# Refining a Helical Minibinder Against a Starfish Lectin

The starting design was a 65-residue minibinder whose two helices lay across surface loops of its target, an alpha-N-acetylgalactosamine-specific lectin-like protein from Asterias. All structures and effects on binding were computed, not measured, by a model that predicted each complex and scored its interface.

Target: MYENPSCPESWHYWGNSCYMITETTFTWADAKDECRNLGGVLGVPSSDQENEFILQLVKHKEPVWLDCNDQEVEGNWKCREGNVEVAYRNWYSTEPNNQEGDEDCAALNKGLGNENQWHDGSCSREERALCKMADRPLLHV

Starting design: NHRGKDGNFTPSERAQLERVYRRFERVMYARRRASRAGSPRAAALARQEQRLSREFDRLENYLLQ

This is the structural model for those sequences.
């Protein structure tokens, strides 16, 4: 028997994946934990098309955490979907600029125009999180 | 009559949008703090936040003309 893939309640389907943006806010580290507790991962777009979908999903101008940081080596940004490195970037034109040396986490911010919407910020800020999961999760077999 | 090739704003236009966004951002964080504290100012800050969000949208639409 087969069934069509589906997303959990309040998650949105695109590209064989499910997405949601949390209503409550978290530090960057807590955002990763929350997405995992919900059955997914903290998300990061891997293409212009995925970035555009996420922008359409965002209904507000509040920042949304992405799974990118440069906490290990300043200026060396690592973006991951789960354990997989993601090379795509969409930094706002003057970002990352790390004014304080502790703005080591990336957030998407729809409110800064129609291109290059990522900003660096302090990982200790509490922001909404982008959570992503596969629409066909691997089941224990 | 052209914007940049990708629909990009000029540096001056980006600066205008960023100034409005920074005002929105300050009010948004103030609203969150007021809400956590149970302050009666949270509702007024929420209305101000909404007005600034609309001001941003109007400016963005004007600049795209």
């Amino acid at each position: 028997m087969y069934e069509n893939p589906s997303c959990p309640e309040s998650w949105h389907y695109w590209g064989n994946s499910c997405y949601m943006i949390t209503e409550t806010t978290f530090t960057w580290a807590d955002a990763k934990d929350e997405c995992r507790n919900l059955g997914g991962v903290l998300g990061v777009p891997s293409s212009d098309q995925e970035n555009e979908f996420i922008l359409q999903l965002v209904k507000h101008k509040e920042p949304v955490w992405l799974d990118c940081n440069d906490q290990e080596v300043e200026g060396n940004w690592k973006c991951r979907e789960g354990n997989v490195e993601v090379a795509y970037r969409n930094w706002y034109s003057t970002e990352p600029n790390n004014q304080e040396g502790d703005e080591d986490c990336a957030a998407l911010n729809k409110g800064l125009g129609n291109e290059n919407q990522w900003h660096d910020g302090s990982c200790s800020r509490e922001e909404r999180a982008l959570c992503k999961m596969a629409d066909r999760p691997l089941l224990h077999v | 009559n052209h914007r940049g090739k990708d629909g990009n704003f000029t540096p001056s236009e980006r600066a205008q949008l960023e100034r409005v966004y920074r005002r929105f951002e300050r009010v948004m964080y103030a609203r969150r703090r007021a809400s956590r504290a149970g302050s009666p100012r949270a509702a007024a800050l929420a209305r101000q936040e909404q007005r600034l969000s609309r001001e941003f949208d109007r400016l963005e639409n004007y600049l795209l003309q």

On the binder's first helix, Tyr21 hydrogen-bonded to target Asn109 and the backbone of Lys61, Phe24 rested against that lysine, and Met28 covered target Glu62 and Pro63. Further along, Tyr29, Arg31, Arg32 and Arg36 met an acidic patch formed by target Glu62, Glu126 and Glu127. From the second helix, Ser53, Phe56 and Asp57 converged on target Lys61, while Glu49 lay near target Glu62.

In each round, a script made substitutions in the best binder so far, called the parent.

## Around target Lys61 and the glycine loop

Round 1, R14Q + E49D + F56K, was far inferior by the score and yielded no reliable pose. In the parent, Arg14 had grazed target Tyr92 and Ser93, Glu49 had faced target Glu62, and Phe56 had lain against target Lys61 and Gly111. Replacing that ring with a positive charge beside a lysine is a plausible cause, although the three substitutions were not separated.

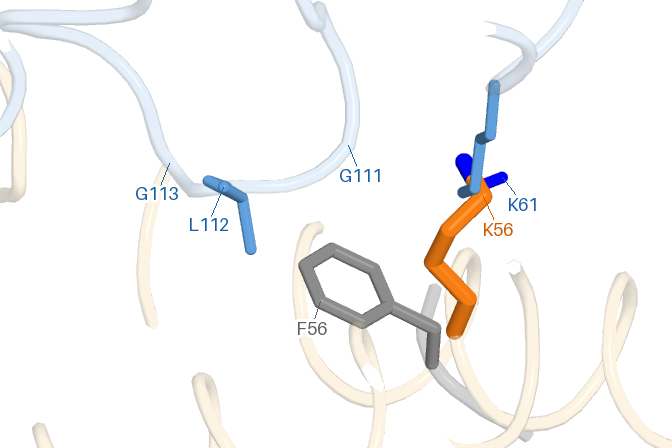
F56K, laid onto the parent's pose near target Lys61 and Gly111 to Gly113, with the old side chain gray, the new one orange and target residues blue. Each close-up shows one of several predicted models, with close polar atoms joined by dashes; some don't hold up in repeat predictions, and the text doesn't count them.

In round 2, F24Y proved superior by the score and became the parent. Both rings packed against target Lys61, and the added hydroxyl made no new hydrogen bond. Tyrosine may suit these polar surroundings better, but the contacts alone did not explain the gain.

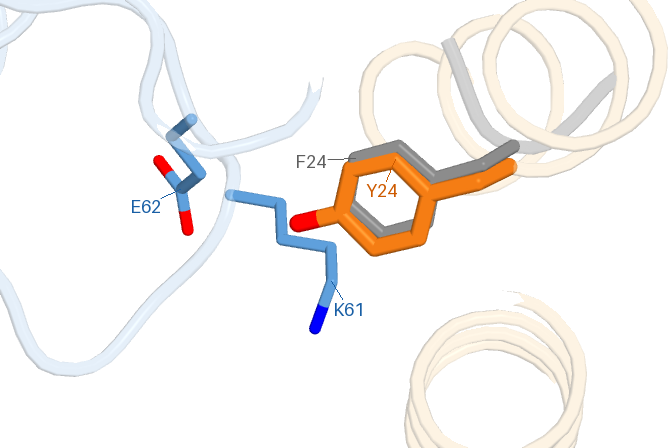
F24Y beside target Lys61 and Glu62.

Round 3 tested D57L, which was far inferior to the parent. Binder Asp57 had formed a salt bridge with target Lys61, and with leucine there the binder could not be placed with confidence. Leucine branches much like aspartate but has no charge, so the charge pair was probably an important anchor.

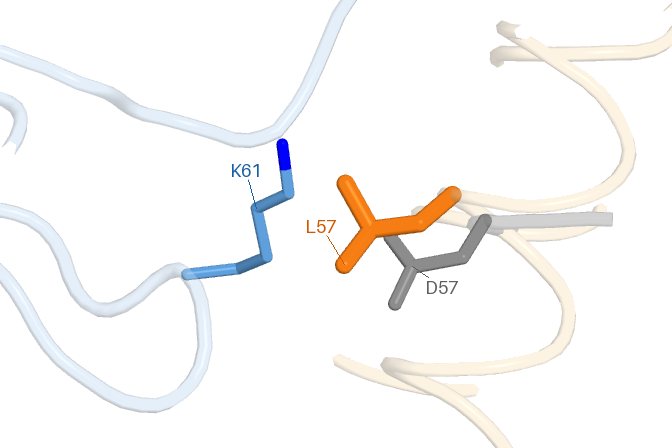
D57L beside target Lys61.

F56Y, in round 4, left the score about level and was not kept. Binder Tyr56 preserved the packing against target Lys61 and Gly111 and added hydrogen bonds to the backbone of Gly111 and Gly113. A hydroxyl must give up water to make such bonds, which may have offset their benefit.

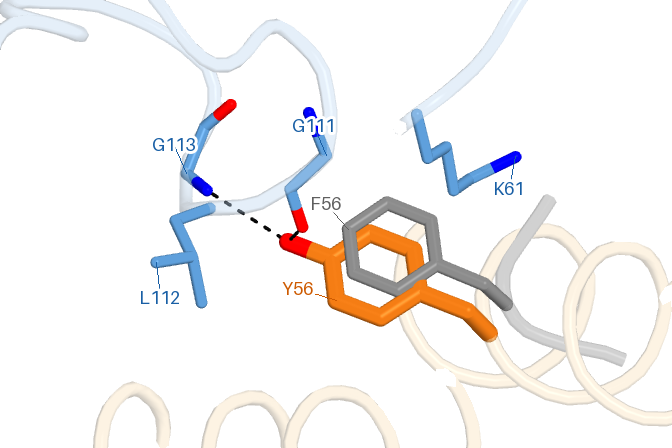
F56Y with target Lys61, Gly111, Leu112 and Gly113.

Round 5 introduced G7P, and the variant was comparable by the score. In the binder's N-terminal loop, Gly7 had only brushed target Glu115, whereas proline settled against target Asn114. Binder Asp6 also came close to Glu115, so repulsion may have cancelled the added packing. Glycine was retained.

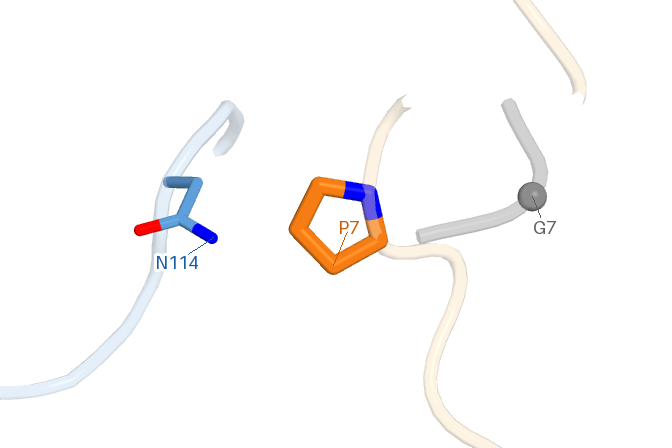
G7P near target Asn114, with the old binder laid onto the new pose.

The pair E25L + F56Y in round 6 was superior by the score, and both were carried forward. Binder Glu25 had made no lasting contact, but Leu25 packed against target Pro63, whose ring offers a nonpolar surface. Tyr56 again bonded to the backbone of the two target glycines. Because F56Y alone had been neutral in the same parent, the gain pointed to Leu25, either by itself or together with the tyrosine.

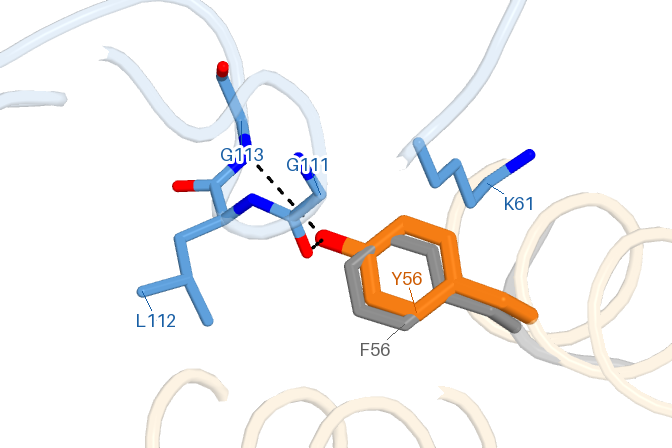
The F56Y substitution of this pair, with target Lys61 and Gly111 to Gly113.

## Target Tyr92 and the binder's second helix

Round 7 combined E18D + Y24F + R41A and gave an inferior score. Binder Asp18 kept the hydrogen bond to target Tyr92, Phe24 still met target Lys61, and position 41 had no steady partner in either form. Elsewhere, a backbone hydrogen bond between binder Ser53 and target Lys61 disappeared. Undoing the favorable substitution of round 2 probably contributed, though the other two could not be excluded.

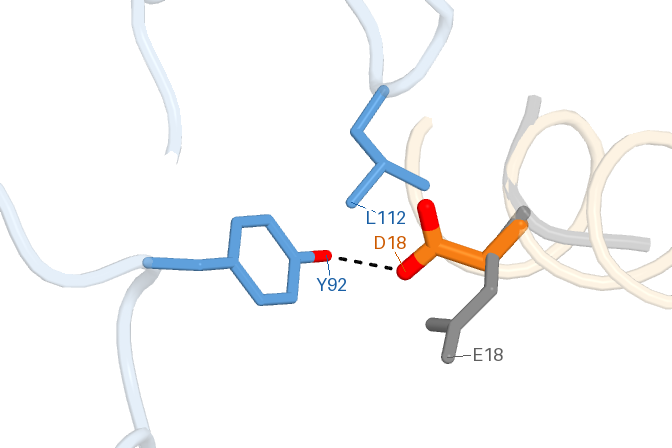
E18D near target Tyr92 and Leu112.

With S53W + D57W, round 8 was far inferior by the score, and no dependable pose emerged. The parent's Ser53 and Asp57 had held target Lys61 through hydrogen bonding and a salt bridge. Two bulky indoles would be expected to remove those interactions and crowd the lysine. Given round 3, losing the aspartate might have been enough.

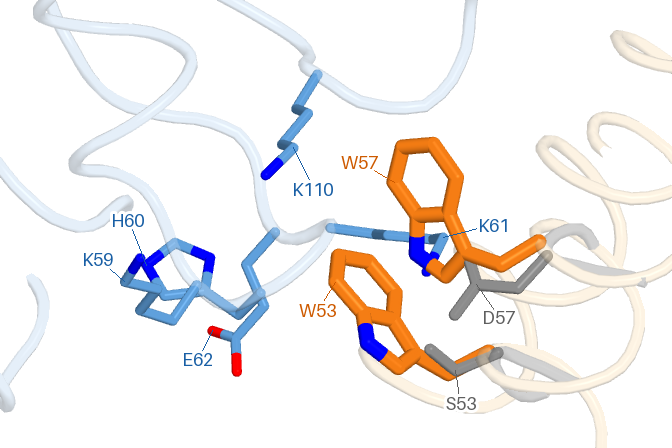
S53W + D57W on the parent's pose, with target Lys59 to Glu62 and Lys110.

E60D, the substitution in round 9, was inferior to the parent. Neither acid touched the target steadily, yet binder Tyr56 lost its bond to target Gly113, and the backbone bond between binder Ser53 and target Lys61 was also absent. Aspartate favors helices less than glutamate does, so the effect may have been indirect, through the shape of the second helix.

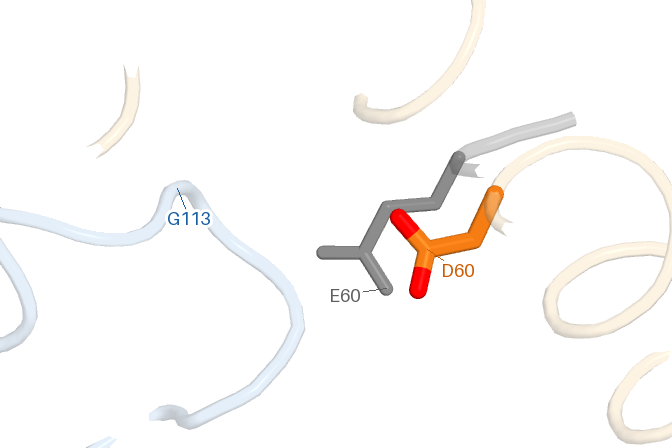
E60D with target Gly113.

## The acidic patch and neighboring Pro63

Round 10 brought F9S + Y29Q + E49R, a combination far inferior by the score. The parent's Phe9 had rested on target Gly113, its Tyr29 had both packed against and hydrogen-bonded to target Glu127, and its Glu49 had been near target Glu62. The variant had no trustworthy pose. Losing two aromatic contacts could account for this, as could adding an arginine near those already around Glu62.

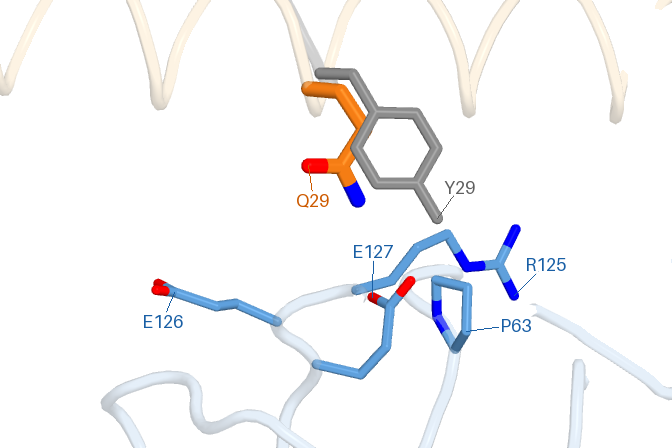
Y29Q on the parent's pose, with target Pro63, Arg125, Glu126 and Glu127.

In round 11, Y29R + R32V was also far inferior, leaving the binder's placement uncertain. Binder Arg32 had formed salt bridges with target Glu62 and Glu127 and bonded to the backbone of Glu126, thereby linking two target loops. Valine can do none of this, and an arginine in place of binder Tyr29 apparently did not compensate.

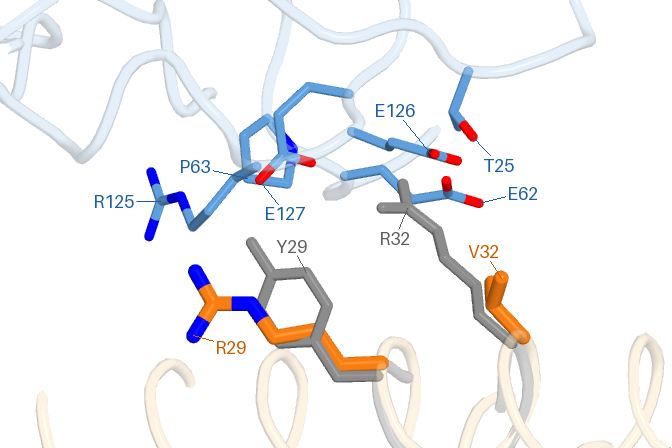
Y29R + R32V on the parent's pose, near target Glu62, Pro63 and Arg125 to Glu127.

The score for round 12, G7A + L25I, was inferior to the parent's. Binder Ala7 made glancing contact with target Asn114 and Glu115, where this parent's glycine had no steady partner, and Ile25 met target Pro63 as leucine had. The beta-branched isoleucine may have fitted less well, or alanine may have restricted the loop; the contacts did not settle the matter.

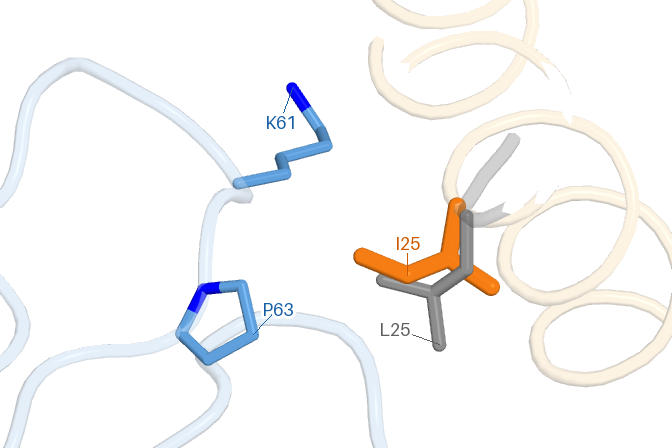
L25I beside target Lys61 and Pro63.

## From target Tyr92 across to Glu62

Round 13 made the substitution R14M, with essentially no change in the score. Binder Arg14 had only skimmed target Tyr92, whereas methionine packed against the ring. Extra packing at this edge seemed to count for little, and arginine stayed.

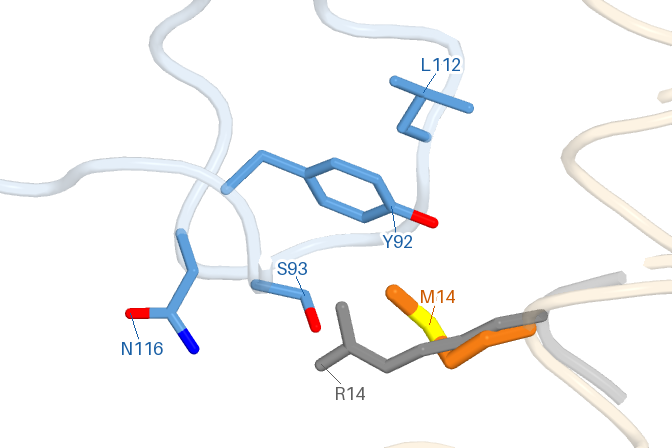
R14M with target Tyr92, Ser93, Leu112 and Asn116.

R19A + E49Q + Q50E, in round 14, was superior by the score and became the parent. Binder positions 19 and 50 had no persistent target contact before or after. At position 49, an acid close to target Glu62 became a neutral amide that hydrogen-bonded to it. Binder Tyr24 also gained packing against Glu62, and Met28 recovered its contact with target Pro63.

Exchanging repulsion for a hydrogen bond is the likeliest explanation, although E49Q was never tested alone. The backbone bond between binder Ser53 and target Lys61 was lost here too, so its absence was probably not decisive in rounds 7 and 9.

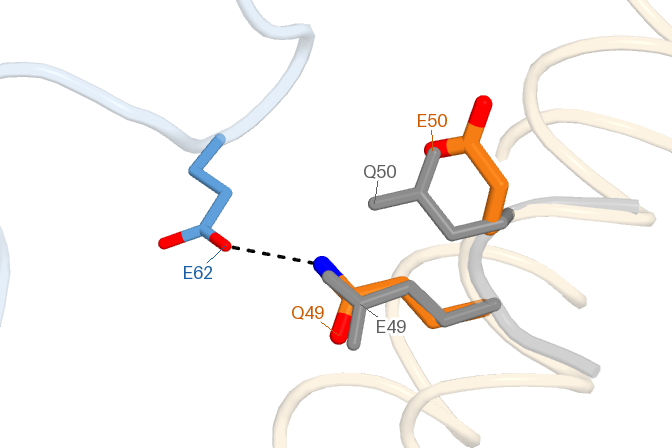
E49Q + Q50E with target Glu62.

## Binder Arg32 and the N-terminal loop

Round 15 tested R32W and was far inferior by the score. The parent's Arg32 had engaged target Glu62, Glu126 and Glu127, despite the nearby positive charge of target Arg128. The variant adopted a different pose, with its Trp32 against target Trp14 and Phe53 and hydrogen-bonded to target Gln56. That one substitution could move the binder suggested that the arginine helped determine where it sat.

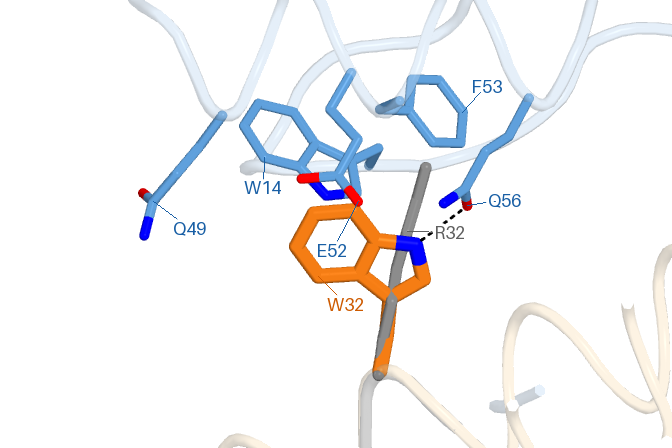
R32W near target Trp14, Phe53 and Gln56, with the old binder laid onto the new pose.

For V20I + Y29R + R32Y in round 16, the score was again far inferior, and no convincing pose was found. Binder Val20 had lacked a steady target contact, whereas Tyr29 had lain against target Arg125 and Glu127 and Arg32 had spanned the acidic patch. As in round 11, shifting the positive charge by one helical turn did not appear to replace those interactions.

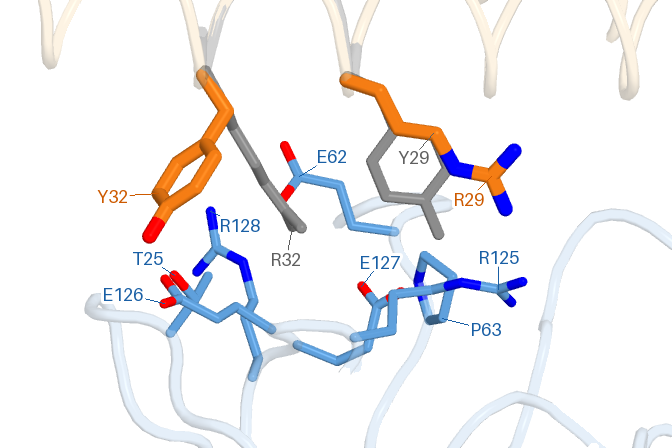
Y29R + R32Y on the parent's pose, near target Glu62, Pro63 and Arg125 to Arg128.

D6H, in round 17, was on a par with the parent and was not adopted. Binder Asp6 had made no regular contact, and histidine only grazed target Asn114 and Glu115. This loop position seemed too peripheral to matter much.

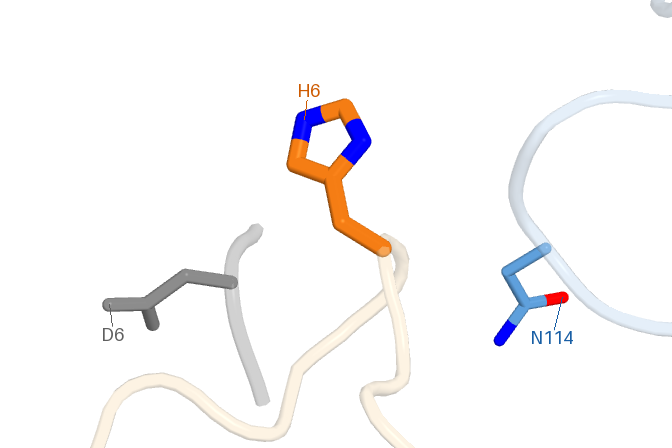
D6H near target Asn114, with the old binder laid onto the new pose.

Round 18 examined R32Y alone, which was far inferior by the score. The arginine's salt bridges were lost and the pose changed, bringing binder Tyr32 to target Trp14, Phe53 and Gln56. Two different aromatic residues had thus behaved alike, suggesting that the original site depended on arginine's charge and reach.

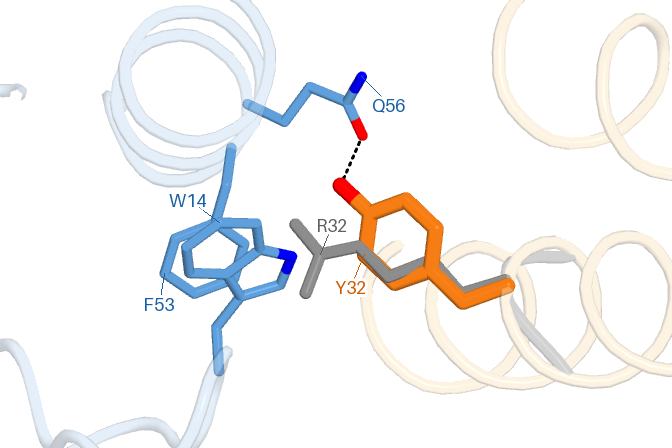
R32Y near target Trp14, Phe53 and Gln56, with the old binder laid onto the new pose.

## The interface as a whole

The best design was that of round 14, carrying R19A + F24Y + E25L + E49Q + Q50E + F56Y. It was far superior to the starting design by the score, and its interface was predicted with confidence.

Final design: NHRGKDGNFTPSERAQLEAVYRRYLRVMYARRRASRAGSPRAAALARQQERLSREYDRLENYLLQ

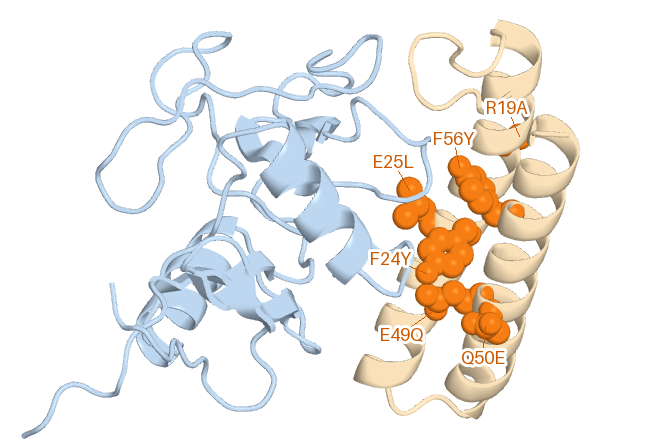
The final complex, with the target pale blue, the binder pale orange and side chains that differ from the start as orange spheres.

The predictions favored a binder that answered two oppositely charged features of the target. The acidic patch of Glu62, Glu126 and Glu127 called for arginine at binder position 32, supported by Tyr29, Arg31 and Arg36. Target Lys61 called for an acid at binder position 57, accompanied by a small polar Ser53 and aromatic rings at 21, 24 and 56. Tyrosine was preferred at 24, while phenylalanine and tyrosine were comparable at 56. Binder Tyr21, Met28, Arg31 and Arg36 were never varied, so their roles rested on modelled contacts alone.

Between these anchors, the favored designs placed binder Leu25 on target Pro63 and a neutral hydrogen-bonding Gln49 beside target Glu62. Added contact at binder positions 6, 7 and 14 brought no evident benefit. The predictions argued most clearly against aromatic residues at 32 and leucine at 57, and less strongly against aspartate at 60. With less certainty, because the substitutions came in groups, they also disfavored bulk at 53 and the loss of the rings at 29 and 56.